How does a small protein grip a surface where acids and bases crowd around a modest nonpolar patch? That is the problem posed by this helical site on an exocyst complex component from Lachnellula. Covering nonpolar side chains is usually favorable, but covering charged ones strips away their water, a cost the binder has to repay.

The target sequence: MLIEVDGKQQNLRWVESQVDELDINIAFQRFESAVQEVEKLNNLAKSLKSNVVAQDFITFKADERALKLAGLITRELVDTHNELKKTERNVGWLAKLGFEDRAREAYLEARGNTIRKRSRQCIFEGDLKQYIWELSFVYFTIIRNTVSTFQACFPPLLMSACVKWAKEQVDSFNMILARQLSGTERGGQVWMGCMDQAKEHSRMLAEVGLDFKSLIGQDGGSIEQQAQDGPVGLGFM

The starting binder, a 115-residue nanobody: QVQLQESGGGLVQAGGSLRLSCAVSGITFSSFRIYWYRQAPGKQRELVAIITSSGKTAYADSAKGRFTISRDNTKNTVYLQMDNLKPEDTAVYYCNASRFWPDYWGQGTQVTVSS

The predicted pose of the binder on its target:
Amino acid sequence: MLIEVDGKQQNLRWVESQVDELDINIAFQRFESAVQEVEKLNNLAKSLKSNVVAQDFITFKADERALKLAGLITRELVDTHNELKKTERNVGWLAKLGFEDRAREAYLEARGNTIRKRSRQCIFEGDLKQYIWELSFVYFTIIRNTVSTFQACFPPLLMSACVKWAKEQVDSFNMILARQLSGTERGGQVWMGCMDQAKEHSRMLAEVGLDFKSLIGQDGGSIEQQAQDGPVGLGFM
Amino acid sequence: QVQLQESGGGLVQAGGSLRLSCAVSGITFSSFRIYWYRQAPGKQRELVAIITSSGKTAYADSAKGRFTISRDNTKNTVYLQMDNLKPEDTAVYYCNASRFWPDYWGQGTQVTVSS
């Protein structure tokens, strides 16, 4: 099999040598080099439109390795999700490989898991207002930091997914808030104090362009107000 | 049935040398990439060296200049020559054979480097 690369004829052994270099870079987790090699193979395959056998061979080799490489980079993204520069780098590599949706999903899931982990570390010690203060601080600090990092690392067209994620976290917070306040008089001093603290913490989201203050304490599933295609959640909530 | 058997480990003084072997059966040896990994107590397994099916080699930074990987396709065997050994090289060494990702592992051979 002969192919033209940069004005030179190359054989199958040359193609295999390029794939070997990619495999070495993947094995040593040299992600920048490995991503560049995948991009080179993909560009080479696109340039071989008159040689379908060579194109298919190279595409198959590149696709298998891109999938493995994306798995490794996604693990790094999840392991370092709290570091802006590493997040930016990992997301950029995944985008170049064609796995930007996977990066978004994995990043937001890791951030949500962090909220749940940190919220479980908040301990009730007899003061409900202090407990709610701590819980709301955890939720809104991590939501704010997540949205800020997402704005820096992902294209604007994906922001709707980030906003949806943020609303889901507030829905989770509201469920906990309702449970913790169930033994208090609605509108009473304790209830109002907890609600005021949570609303005050929600103001952090203004730093990232979100106003969720009116959502605090609400049922996150106002489905009858949002549905247009028929009954969703009617009487079964 | 695929079998990978490491040998050549043991106790050696710092600055000494060892030669590890990995005998492979049950696969078309010449078409596989062969890896040497090591795992020290309490640490994660790390890649030390690779030799591709075409004979290209690469090494971890900690091994460059001291370790040499080679293969003999007529004997279905991979070697790791380890020179100028240091106490931090103490680990269980594993060989691995793969076409795309690690598929087959040996049971490991202990290397202990005393100061």

All structures and binding changes here are computed, not measured in the lab. Residues are numbered sequentially along each chain, not by an antibody scheme.

At the start, binder residues Y35, L47, I50 and A58 cover the target's nonpolar I24, A27 and F28. In the CDR2 loop, T52 and S54 hydrogen-bond to target D20, and K56 forms a salt bridge with target E21. R33 in CDR1 pairs with target D23, while F100 in CDR3 rests against target E64.

## Mutant 1: S98E

Engineered into the starting design, S98E is predicted to tighten binding greatly. The CDR3 serine has no lasting contact with the target, whereas the longer, negatively charged glutamate lies against target K68 and forms a salt bridge with it. That pairing probably explains the gain, which comes even though binder I50 and T52 lose contact with the nonpolar patch. This mutant becomes the running best.

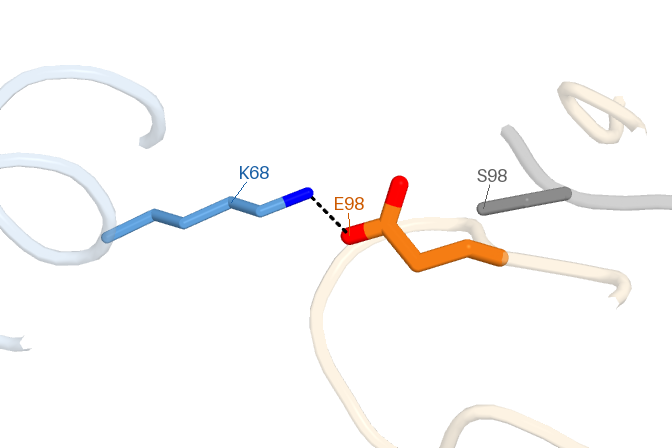
S98E beside target K68, with the old side chain in gray, the new one in orange and the target in blue. Here and below, any dashes link polar atoms that lie close in one sampled model; the text follows the consensus of the predictions, so the two can differ.

## Mutant 2: R33I

With R33I, the binder is expected to perform like the running best. The arginine forms a salt bridge with target D23 but also sits near the positive target R65. Isoleucine still touches D23 and has neither the attraction nor the repulsion, so the two changes may roughly cancel. The swap is not kept.

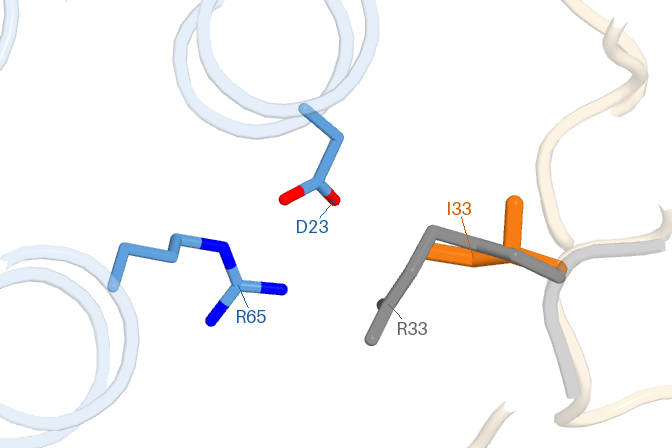
R33I with target D23 and R65.

## Mutant 3: R99F/D103E

Once R99F/D103E is in the sequence, predicted affinity is lower. Neither CDR3 position holds a contact with the target before or after, and although binder I50 regains target I24, the contacts do not explain the drop. A change in loop shape is possible, but this mutant cannot tell the two swaps apart. Both are set aside.

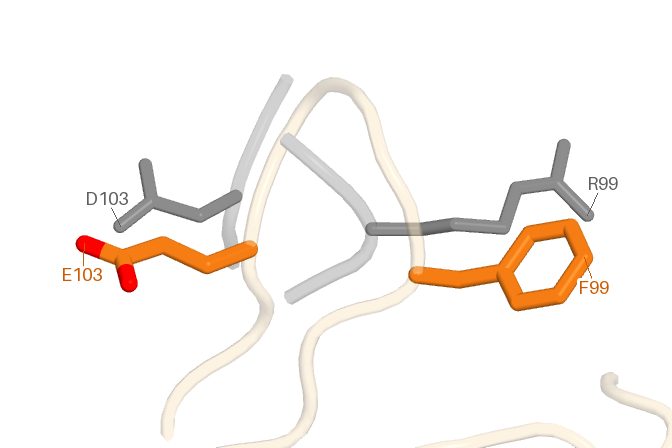
R99F/D103E, with no target residue near enough to draw.

## Mutant 4: T52D/S54D

For T52D/S54D, the model expects binding to fall sharply. In the running best, T52 leans on target D20 and S54 hydrogen-bonds to it. The mutant cannot be placed reliably on the target, so its contacts are unknown. A likely cause is repulsion, since two new carboxylates would crowd an acidic target residue. The running best stands.

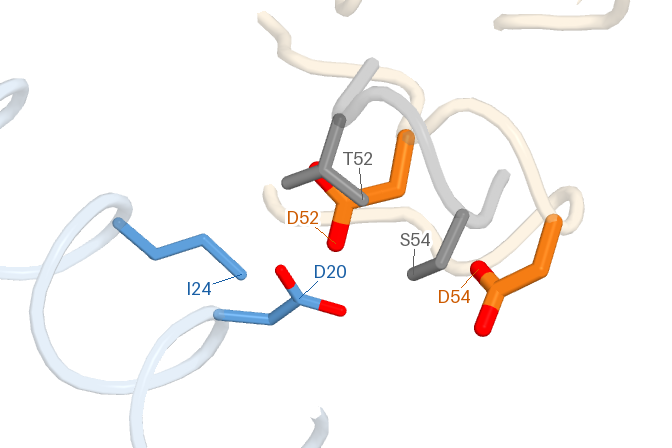
T52D/S54D with target D20 and I24.

## Mutant 5: R33M/F100P

The R33M/F100P variant is predicted to bind less strongly than the running best. Methionine stays against target D23 without the salt bridge. F100, which in the running best spreads across target E64, R65 and K68, becomes a proline that reaches only E64.

Binder I50 and T52 recover their nonpolar contacts, to no net benefit. Since R33I is tolerated, suspicion falls on the lost ring or on proline's constrained backbone, though neither swap is tested alone. The pair is dropped.

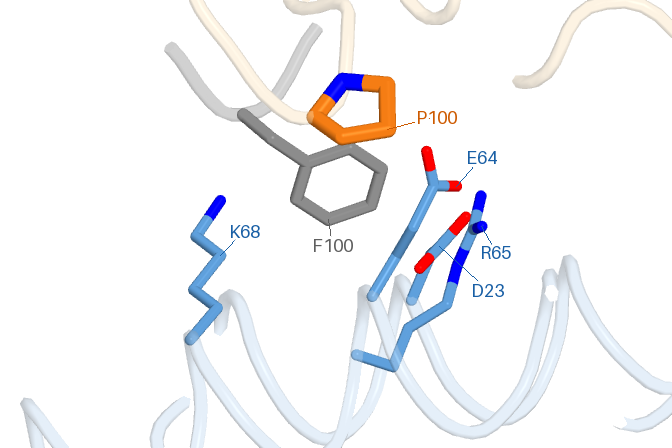
F100P, shown with target D23, E64, R65 and K68.

## Mutant 6: S54E

Introduced into the running best, S54E greatly loosens modelled binding. The serine's hydrogen bond to target D20 disappears, and the glutamate brings a negative charge close to target E16 and D20. A new salt bridge from binder R33 to D20 and renewed nonpolar contacts at binder I50 do not compensate.

This single swap supports the reading of T52D/S54D: an acidic stretch of helix seems to accept a small hydroxyl and repel another acid. S54 stays.

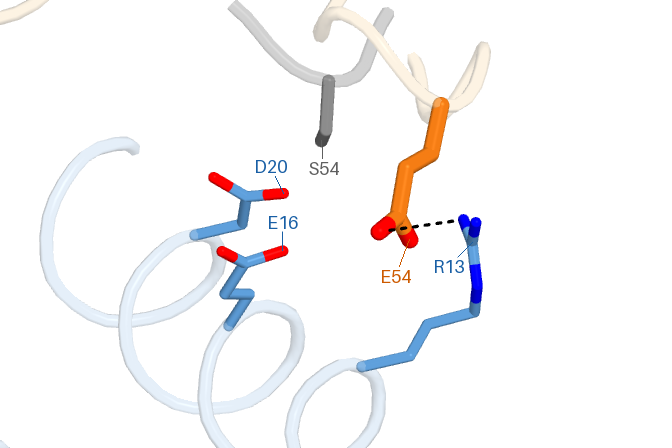
S54E with target R13, E16 and D20.

## Mutant 7: Y59W

Carrying Y59W, the binder underperforms the running best in the prediction. This CDR2 tyrosine only grazes target F28, and tryptophan merely brushes target F28 and R30. The larger ring thus adds bulk without making a firm contact, but such faint interactions leave the loss unexplained. The tyrosine is retained.

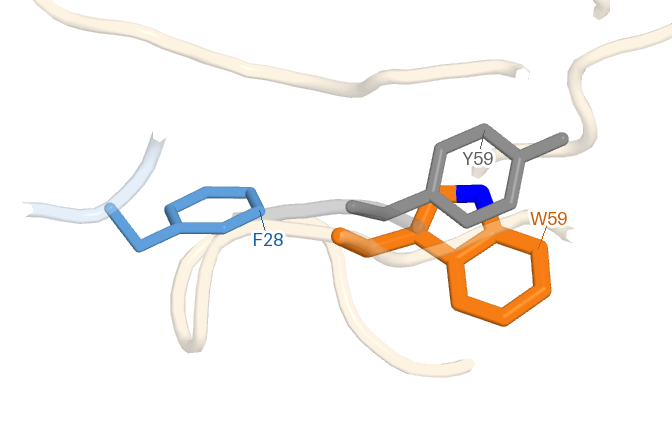
Y59W next to target F28.

## Mutant 8: R33M/F100R

With R33M/F100R in place, computed affinity is lower. Methionine again gives up the salt bridge to target D23. The new arginine gains one with target E64, but lacks the phenylalanine's broad contact with E64, R65 and K68.

A flat ring may suit the hydrocarbon stems of these target side chains better than another charge does. However, both mutants at position 100 include R33M, so its share of the loss remains unknown. Neither swap is kept.

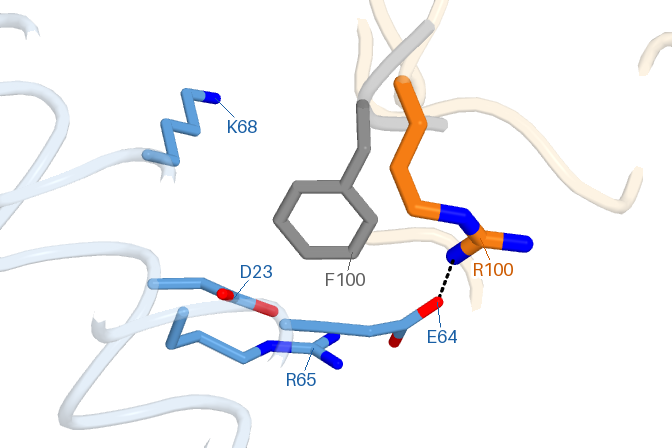
F100R, shown with target D23, E64, R65 and K68.

## Mutant 9: E98L

For E98L, binding is expected to fall steeply. Leucine is roughly as large as glutamate but cannot form the salt bridge with target K68, and the model finds no dependable arrangement for the complex. With serine and leucine both faring much worse than glutamate, the inference is that this position needs the negative charge, and that bulk alone is no substitute. E98 remains.

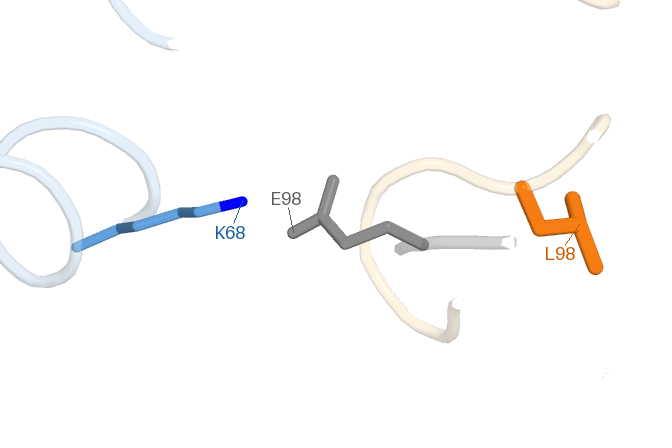
E98L with target K68.

## Mutant 10: I34L/W101L

The I34L/W101L variant is modelled as binding more strongly than the running best. Neither position 34 in CDR1 nor position 101 in CDR3 keeps a contact with the target, before or after. Elsewhere, binder I50 regains target I24, while binder F100 loses target K68.

That exchange does not clearly explain the gain. The leucines may alter how the loops settle, and neither can be credited alone. Both join S98E in the new running best.

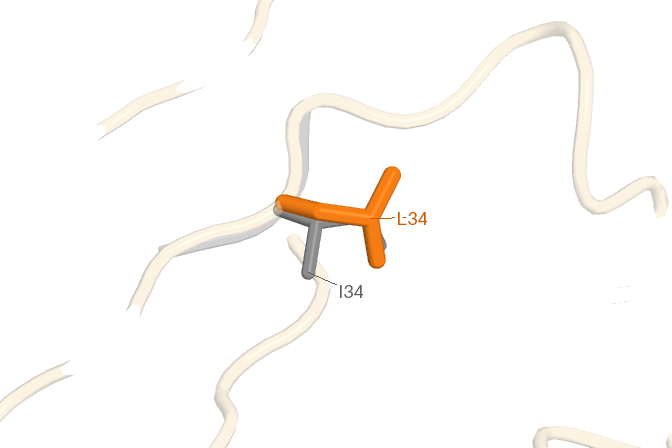
I34L, with no target residue close enough to show.

## Mutant 11: S30R/R33I

Built into the new running best, S30R/R33I preserves predicted binding. Binder position 30 in CDR1 makes no persistent target contact as either serine or arginine. R33 now lies near two positive target residues, R65 and K68, and isoleucine removes that crowding along with the salt bridge to target D23. The trade again looks about even, and the running best is unchanged.

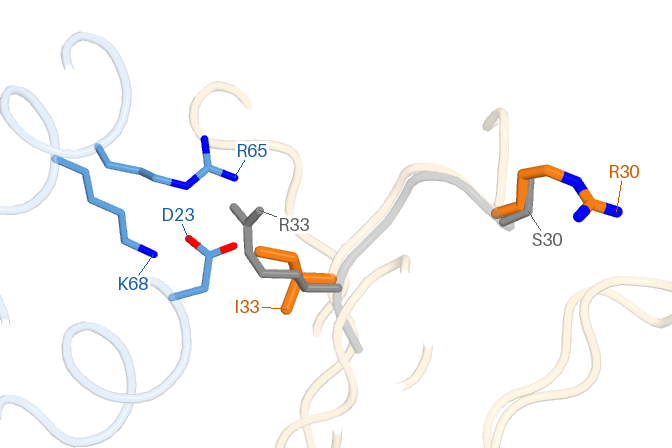
S30R/R33I with target D23, R65 and K68.

## Mutant 12: F32S

With F32S, the binder is predicted to underperform the running best. Neither side chain engages the target steadily, so direct contacts offer no explanation. Replacing a large aromatic ring with a small polar group may remove internal support for CDR1. The phenylalanine stays.

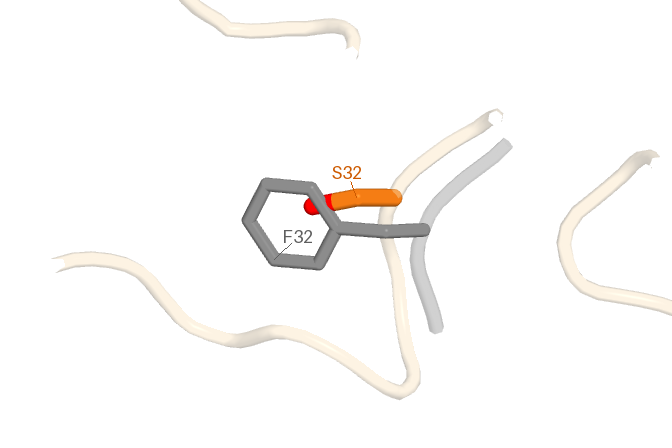
F32S, with no target residue within drawing range.

## Mutant 13: R99F

Once R99F alone is added to the running best, expected affinity is much lower. As in R99F/D103E, position 99 has no stable target contact with either side chain, but this time the loss belongs to one swap. The position lies between binder E98 and F100, so phenylalanine might disturb the stretch of CDR3 that presents them, although the contacts do not show this. R99 is retained.

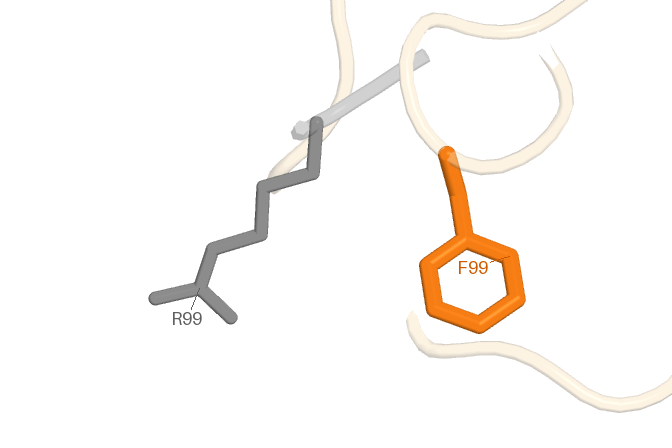
R99F, with the old binder laid onto the new pose and no target residue near enough to draw.

## Mutant 14: R33I/S53T

For R33I/S53T, the model expects binding to hold. Isoleucine once more touches target D23, shedding both the salt bridge and the nearby like charges. Position 53 in CDR2 has no regular target partner as serine or threonine. Binder F100 regains target K68 without an evident benefit, and the swaps are not carried forward.

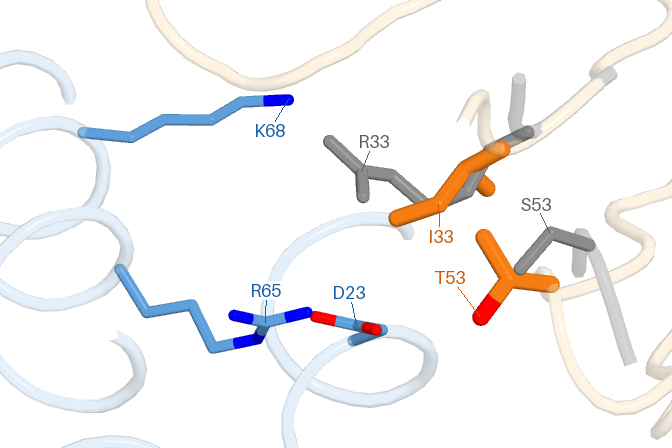
R33I/S53T with target D23, R65 and K68.

## The final design and its site

The overall best is mutant 10, which carries S98E/I34L/W101L. It is predicted to bind far better than the starting design, with moderate confidence in the modelled interface.

Its sequence: QVQLQESGGGLVQAGGSLRLSCAVSGITFSSFRLYWYRQAPGKQRELVAIITSSGKTAYADSAKGRFTISRDNTKNTVYLQMDNLKPEDTAVYYCNAERFLPDYWGQGTQVTVSS

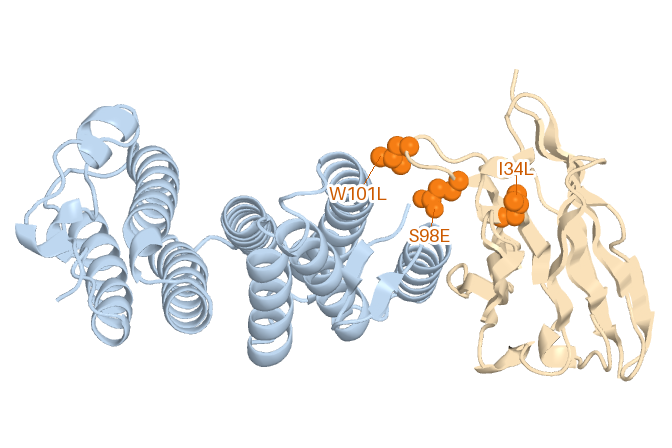
The whole final complex, with the target in pale blue, the binder in pale orange and the side chains that differ from the start as orange spheres.

The predictions favor a binder that covers the nonpolar patch and answers the surrounding charges one by one. The clearest preferences are a glutamate at binder position 98, facing target K68, and a small hydrogen-bond donor at 54, facing target D20. Binder Y35, L47, I50 and A58 cover target I24, A27 and F28, and binder K56 pairs with target E21, though no swap tests these positions. Phenylalanine appears to suit position 100, against target E64 and R65, on the evidence of double mutants only. Position 33, between opposite target charges, accepts arginine or isoleucine about equally.

Away from direct contact, the predictions favor leucines at binder positions 34 and 101, taken together, and keeping F32 and R99. They argue against acids in CDR2 beside target D20, against tryptophan at 59, and against giving up the negative charge that meets target K68.